# Recognition of a Treponema GerMN domain by a helical minibinder

An aspartate sat near an arginine, among the nonpolar side chains of a loop, on the GerMN domain-containing protein of Treponema vincentii. That loop and the neighbouring helices formed the site for a 91-residue minibinder.

Target sequence: MERTLLYFPANDHTVGVEERYLPQLPESEFAVSLVNELLLGPSDHRFLRFADPQLRLRSCFVRDNALYVDLPAQVLTPAVKAPDFYTVYTLLQKNITVNCKHIDSVYVYIDGVPAYQQL

Starting binder: SEKRRVNFLKFFLRLILRILGKAFTPDEKREALEAARKAKTEEEVRALIADLLAKAGARLDPDDPSDRESVMFLDFFQEALEDTSLLFGFN

Backbone model:
């Protein structure tokens, strides 16, 4: 198990930090495990989920030092209190770059449509 | 900047075509993507999006169970077009 710091949005627009113990894995598999752990959500009631509890990744993998994350369309219409999608996007970036030293890019898709890659 | 907003709206348009795809023919999707690729101003892309949403609204039936999820996304997209901060955290 690897002691890992996860960064969640907080209700006051700050960033909260939680500790998790994740499997010791090669970095590409660890990055996928990390994204799934973020979707499981925070334990601290001051922090917000990224998405509804039932939301699952469409795909998630590492290729050529880049992480590819494809989220279902329902990430846009959460029933739970959640941040705007730009905040989801930026905190996914932060969680990966802080915890995965050899991943230099995170490409996010909504239902296969590239988000923000041309911004 | 206008370039950032234009690229943002083009992403929005692609998302509409993907998620509300049942409301459009393949030819309509192709033509919209081509028009979006050529568009250079925020006004141009917003007009394309408004047209797509109007067509989807005329074609999706809120009383048809098979359209219910698409109507939910249509409502979201119409609201987000009016206030893009709801979707992306900025204007």
């Amino acid at each position: 198990m690897e002691r890992t710091l996860l960064y969640f949005p907080a209700n006051d627009h700050t960033v909260g930090v939680e500790e998790r113990y994740l499997p010791q894995l090669p970095e590409s598999e660890f990055a996928v495990s990390l994204v799934n752990e973020l979707l499981l959500g925070p334990s601290d009631h001051r922090f917000l989920r990224f998405a509804d509890p039932q939301l699952r990744l469409r795909s998630c993998f590492v290729r050529d030092n880049a992480l590819y994350v494809d989220l279902p369309a329902q990430v846009l219409t959460p029933a739970v209190k959640a941040p705007d999608f730009y905040t989801v996007y930026t905190l996914l970036q932060k969680n990966i770059t802080v915890n995965c030293k050899h991943i230099d890019s995170v490409y996010v898709y909504i239902d296969g449509v590239p988000a923000y890659q041309q911004l | 900047s206008e370039k950032r907003r234009v690229n943002f709206l083009k992403f929005f348009l692609r998302l509409i075509l993907r998620i509300l795809g049942k409301a459009f023919t393949p030819d309509e999707k192709r033509e919209a993507l081509e028009a979006a690729r050529k568009a250079k101003t925020e006004e141009e892309v917003r007009a394309l999006i408004a047209d797509l949403l109007a067509k989807a609204g005329a074609r999706l039936d809120p009383d048809d169970p098979s359209d219910r999820e698409s109507v939910m996304f249509l409502d979201f997209f119409q609201e987000a077009l009016e206030d893009t901060s709801l979707l992306f955290g900025f204007n």

All structures and outcomes were computed, and none was measured in an assay. Each variant was compared with the reference, the best design up to that point.

## The nonpolar face and its rim

For p.Phe11Leu + p.Ile19Tyr + p.Phe73Gln + p.Phe76Val, predicted binding deteriorated sharply. In the reference, binder Phe11 and Ile19 of helix 1 lay against target Val113 to Ala115 and Ala73, respectively, while binder Phe73 and Phe76 of helix 4 covered the target helix around Thr77. The variant could not be placed reliably, perhaps because three aromatic rings went at once.

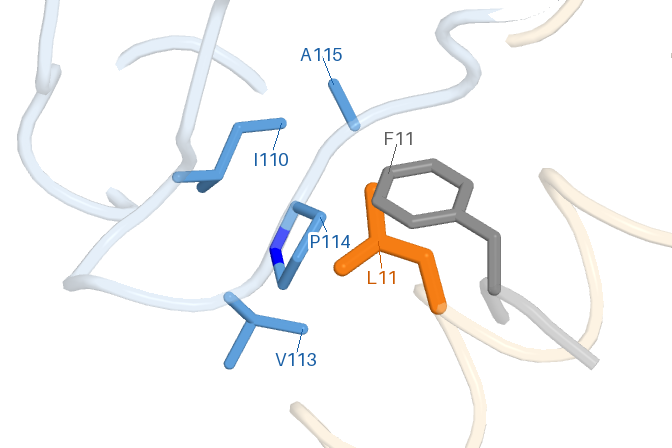
Binder p.Phe11Leu beside target Ile110, Val113, Pro114 and Ala115, with the old side chain gray, the new one orange and target residues blue. The close-ups each come from a single predicted structure, whose polar contacts are dashed; the discussion ignores those that don't recur across predictions.

According to the prediction, p.Arg4Pro + p.Leu15Phe + p.Phe88Met + p.Gly89Tyr made the binder much worse at holding the target. Only binder Leu15 had been well engaged, against target Ile110 and Val113. Crowding there, or proline disturbing helix 1, might explain the lack of a dependable pose.

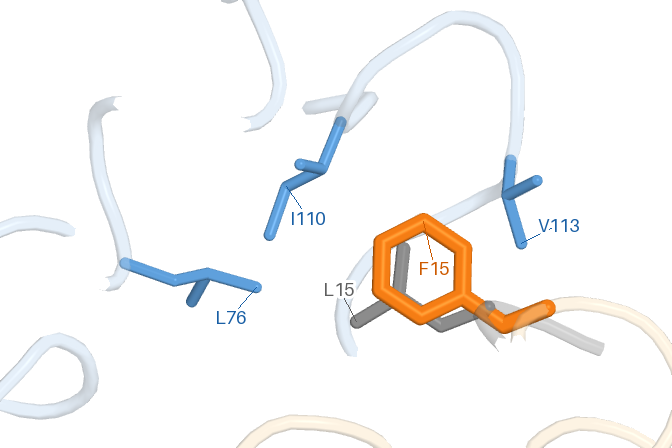
Binder p.Leu15Phe with target Leu76, Ile110 and Val113.

When p.Glu69Gln + p.Leu87Ile was applied, modelled binding stayed about the same. Binder residue 69 lost its hydrogen bond to target Gln74, and the backbone of binder residue 87 exchanged target Phe85 for Tyr86 and Tyr116 as partners. Binder Phe11 also reached target Tyr116. Gains and losses may have cancelled, and the reference stood.

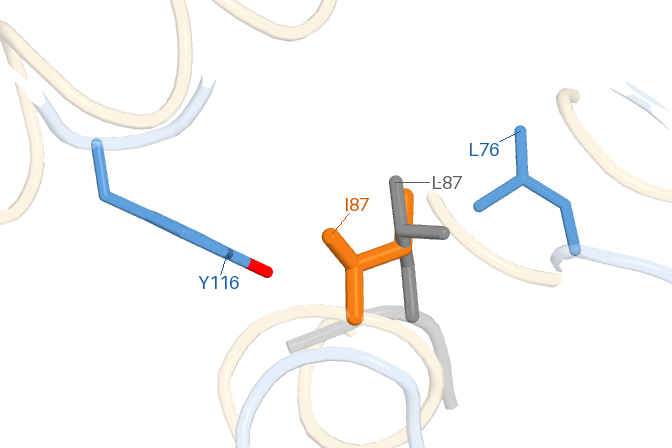
Binder p.Leu87Ile near target Leu76 and Tyr116.

## Around the target's Asp111

The p.Arg18Ile variant was predicted to bind far less tightly than the reference. Despite the like charge of target Arg58 nearby, binder Arg18 had made a salt bridge to target Asp111, hydrogen-bonded to its backbone and rested on target Val113. Isoleucine could supply neither polar interaction, which probably explained why no trustworthy complex emerged.

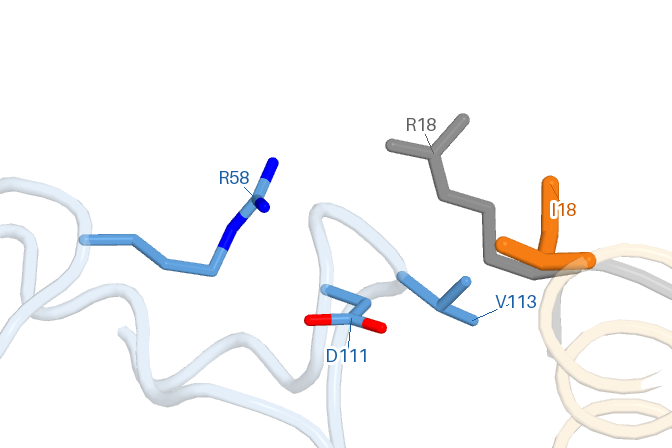
Binder p.Arg18Ile with target Arg58, Asp111 and Val113.

For p.Phe11Met + p.Leu15Ser + p.Arg18Lys + p.Gly89Leu, computed binding fell steeply, and the binder's position became uncertain. Lysine kept the charge at binder position 18 but lacked arginine's spread of hydrogen-bond donors, while serine withdrew nonpolar cover from target Ile110 and Val113. Either could have contributed.

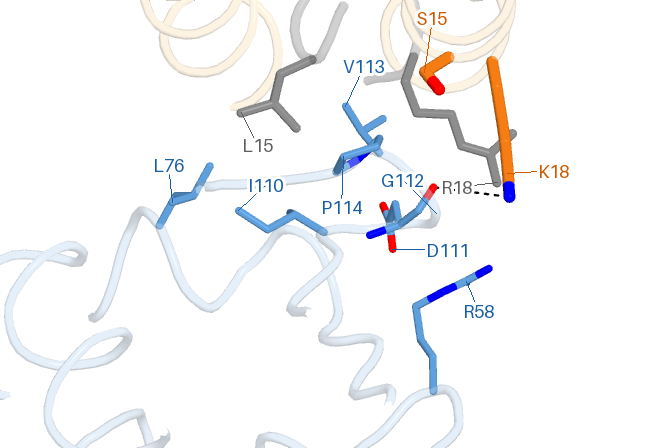
Binder p.Arg18Lys and p.Leu15Ser amid target Arg58, Leu76 and Ile110 to Pro114.

The prediction for p.Arg18Lys + p.Ile19Tyr + p.Phe73Gln + p.Phe76Asn was a much poorer hold on the target, with no credible docking. Polar amides replaced both rings that had covered target Thr77, so the loss could not be assigned to lysine alone.

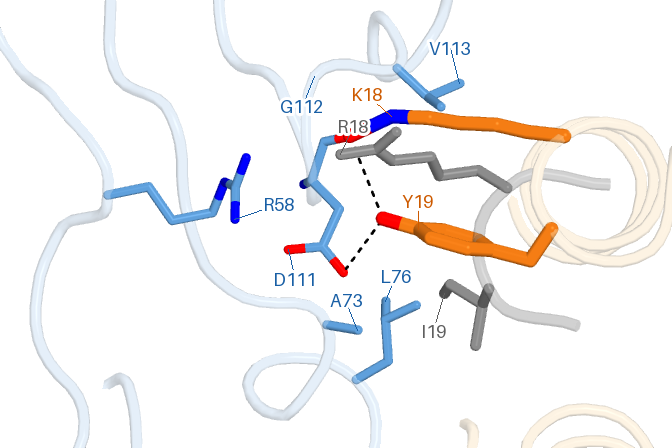
Binder p.Arg18Lys and p.Ile19Tyr near target Arg58, Ala73, Leu76 and Asp111 to Val113.

## Helix 4 against the target helix

With p.Arg14Lys + p.Glu69Ala, binding was expected to weaken. Binder residue 14 still only grazed target Val113, but Ala69 gave up the hydrogen bond to target Gln74, and the pose shifted. The Gln69 variant had lost that bond without a net penalty, so its absence was an incomplete explanation.

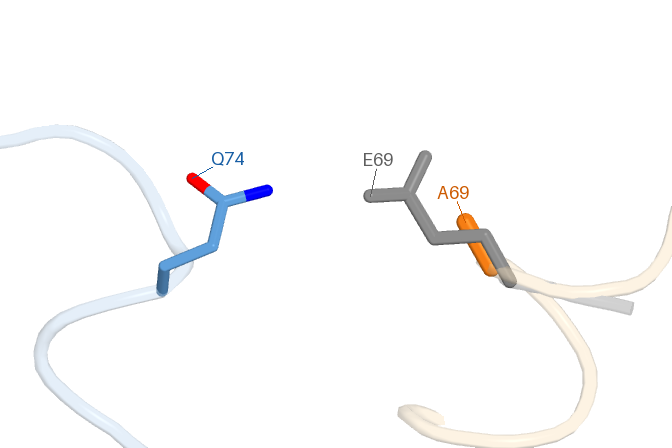
Binder p.Glu69Ala and target Gln74.

The p.Phe76Gly complex was modelled as far weaker than the reference, and its geometry was unresolved. Glycine removed the binder ring lying on target Leu76 and Thr77 and is also a poor helix former. Both effects plausibly mattered.

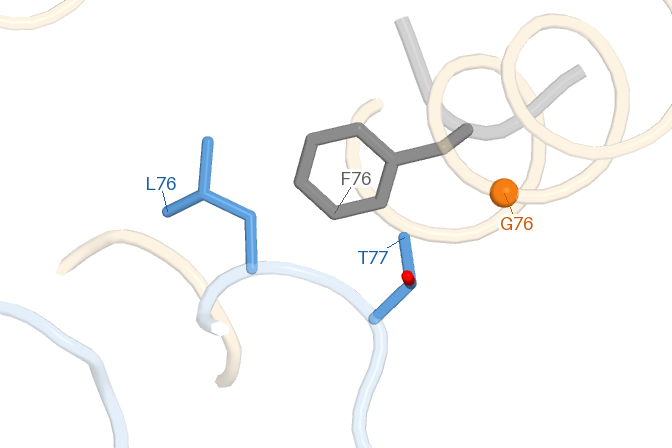
Binder p.Phe76Gly opposite target Leu76 and Thr77.

For p.Met72Lys, predicted binding improved greatly, and the variant became the reference. Like the methionine, binder Lys72 merely brushed target Thr77. Elsewhere, binder Phe11 gained target Tyr116 and binder Phe77 gained target Leu76. Lysine may have suited a partly exposed position and let the helices settle, but the contacts did not clearly explain so large a gain.

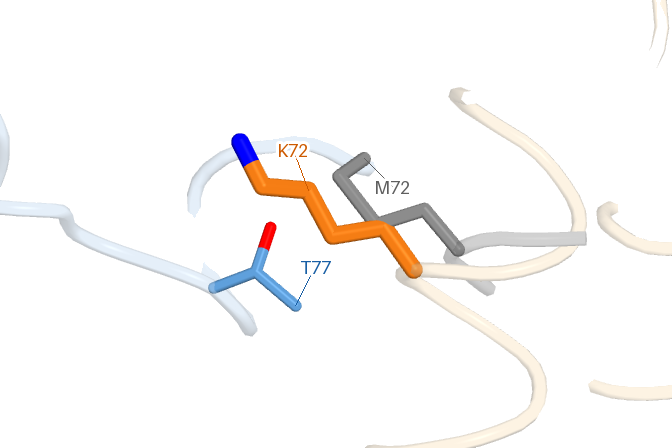
Binder p.Met72Lys beside target Thr77.

According to the prediction, p.Asn7Ile + p.Phe76Tyr + p.Leu86Ile + p.Phe90Pro gave a better hold, and all four were carried forward. Binder Asn7 had no steady partner in the reference, whereas Ile7 leaned on target Gln118. Binder Tyr76 preserved the packing on target Leu76 and Thr77, and binder Ile86 and Pro90 made only glancing contacts. Binder Phe8 gained target Tyr86, while Leu87 lost a backbone hydrogen bond to target Tyr116. Added packing may have helped, though no change was isolated.

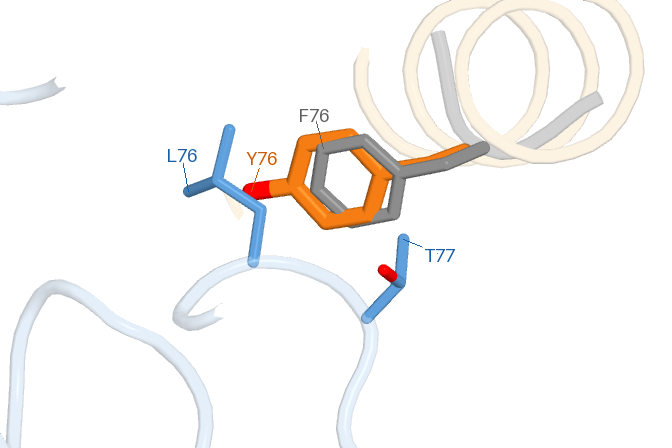
Binder p.Phe76Tyr against target Leu76 and Thr77.

## Helix 1 and its neighbours across the site

When p.Phe11Ile + p.Arg14Asn + p.Leu15Ile + p.Phe73Tyr was applied, computed binding weakened drastically, leaving no well-defined arrangement. Binder Phe11 had spanned target Val113 to Tyr116, and binder Arg14 had reached target Leu119. Shorter side chains there, and branching close to the backbone at positions 11 and 15, may have spoiled the fit.

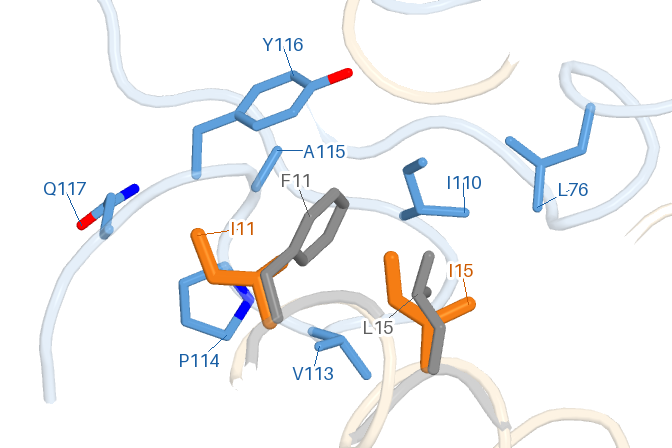
Binder p.Phe11Ile and p.Leu15Ile, overlaid on the earlier pose, with target Leu76, Ile110 and Val113 to Gln117.

The p.Ile7Glu + p.Arg18Ile + p.Lys72Arg + p.Phe88Leu variant was predicted to bind much less tightly and found no convincing placement. It altered binder residues that now packed on target Gln118 and Thr77, and it removed the salt bridge to target Asp111. Since p.Arg18Ile alone had been so damaging, it probably sufficed here.

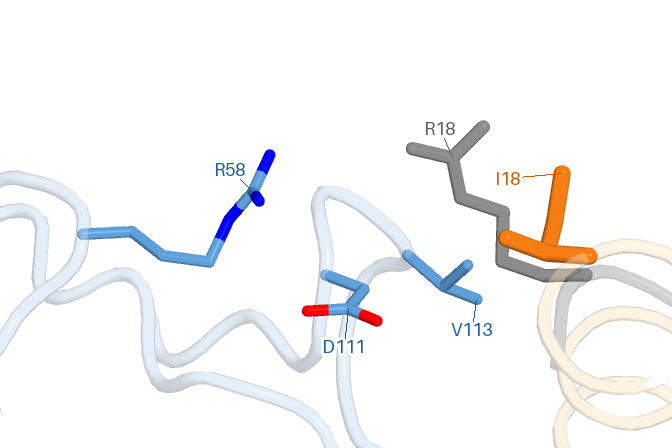
Binder p.Arg18Ile near target Arg58, Asp111 and Val113.

For p.Phe11Lys + p.Phe77Tyr, modelled binding deteriorated severely, and the pose could not be trusted. Lysine put a charge where the binder's ring had covered the largely nonpolar target stretch from Val113 to Tyr116. That seemed the likelier cause, although binder residue 77, previously against target Leu76, also gained a hydroxyl.

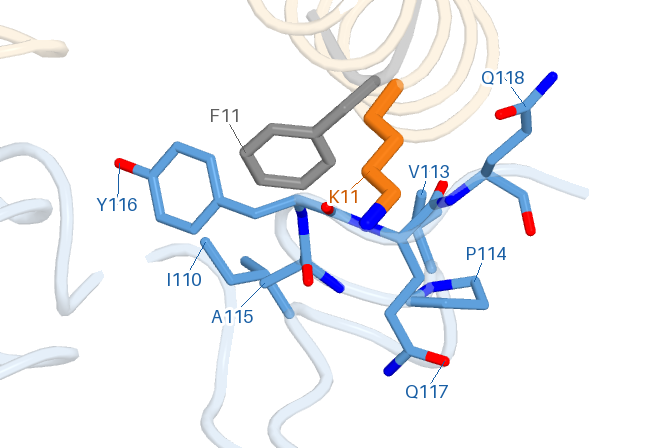
Binder p.Phe11Lys, superimposed on the earlier pose, with target Ile110 and Val113 to Gln118.

By prediction, p.Phe8Tyr + p.Leu15Asn + p.Lys72Tyr + p.Leu87Trp left the binder far less able to hold the target, with no settled orientation. Asparagine brought a polar group to target Ile110 and Val113, and the bulkier binder residues 8 and 87 may have crowded target Tyr116. These effects could not be separated from the loss of binder Lys72.

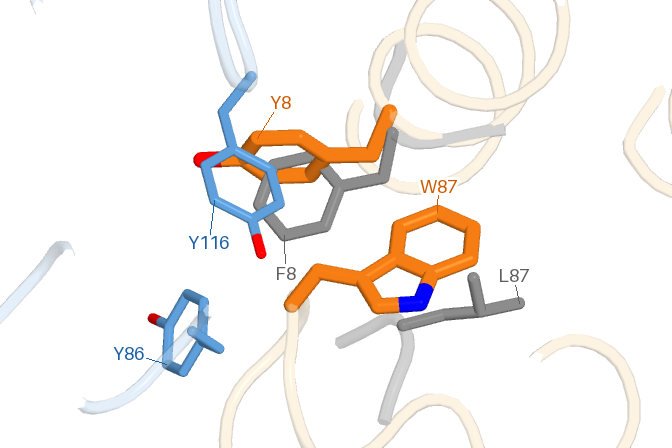
Binder p.Phe8Tyr and p.Leu87Trp, laid over the earlier pose, with target Tyr86 and Tyr116.

With p.Ile19Asn, binding was expected to weaken greatly. Binder Ile19 had packed on target Ala73, whereas asparagine only skimmed target Ala73 and Asp111. Binder Lys72 also lost its packing on target Thr77. The small methyl patch of the target alanine apparently needed a nonpolar partner.

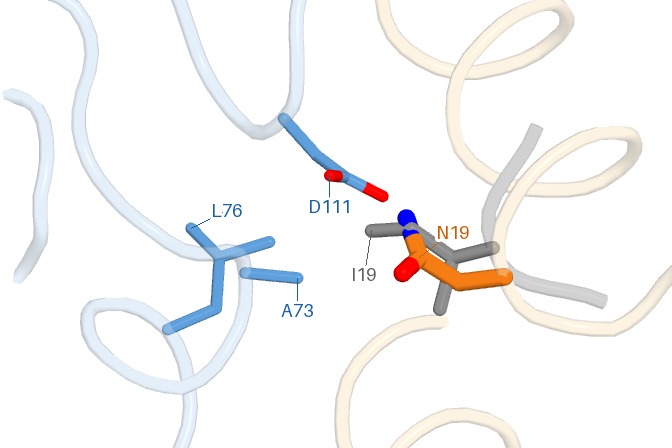
Binder p.Ile19Asn among target Ala73, Leu76 and Asp111.

The p.Phe8Ala + p.Phe73Tyr variant was predicted to bind more tightly and became the reference. Binder Tyr73 stayed on target Ala73 and Thr77 and added a hydrogen bond to the backbone of target Gln74, although binder Glu69 lost its bond to that residue. Binder Ala8 released target Tyr86 but kept Tyr116, while binder Ile7 gained target Tyr116 and Gln117, and binder Phe11 gained target Phe85. The new hydrogen bond, closer seating of helix 1, or both may have been responsible.

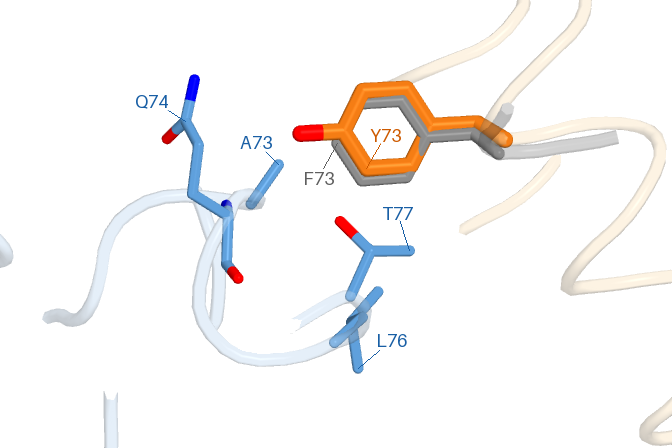
Binder p.Phe73Tyr with target Ala73, Gln74, Leu76 and Thr77.

## The assembled interface

The best design carried p.Asn7Ile + p.Phe8Ala + p.Met72Lys + p.Phe73Tyr + p.Phe76Tyr + p.Leu86Ile + p.Phe90Pro. Its interface was confidently modelled, and its predicted binding far exceeded that of the starting binder.

Final binder: SEKRRVIALKFFLRLILRILGKAFTPDEKREALEAARKAKTEEEVRALIADLLAKAGARLDPDDPSDRESVKYLDYFQEALEDTSILFGPN

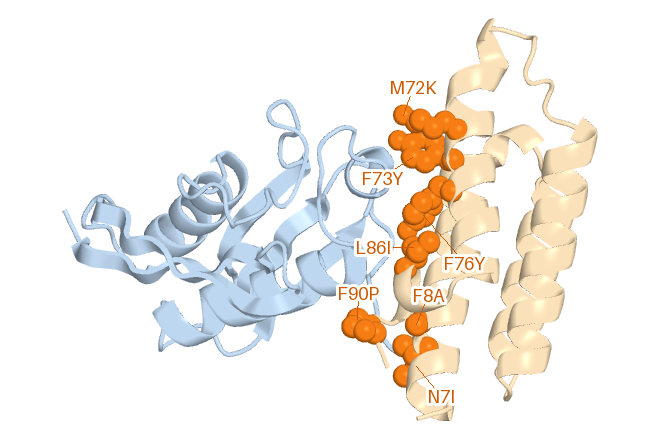
The final complex, with the target pale blue, the binder pale orange and side chains that differ from the start as orange spheres.

On binder helix 1, the predictions favored Arg18 facing target Asp111 and nonpolar Ile19 on target Ala73. They also favored Phe11 across target Val113 to Tyr116 and Leu15 on target Ile110 and Val113, although these two were only ever replaced alongside other changes. Ile7 and a small residue at position 8 suited the target's Tyr116 to Gln118 stretch, again only in combinations.

On binder helix 4, they favored lysine over methionine at position 72 and aromatic rings at 73 and 76 over the target helix, with Tyr73 able to hydrogen-bond to its backbone. The clearest things to avoid were losing the arginine at 18, making 19 polar and stripping the ring from 76. Variants with polar or charged residues at binder position 11 or 15 were also disfavored.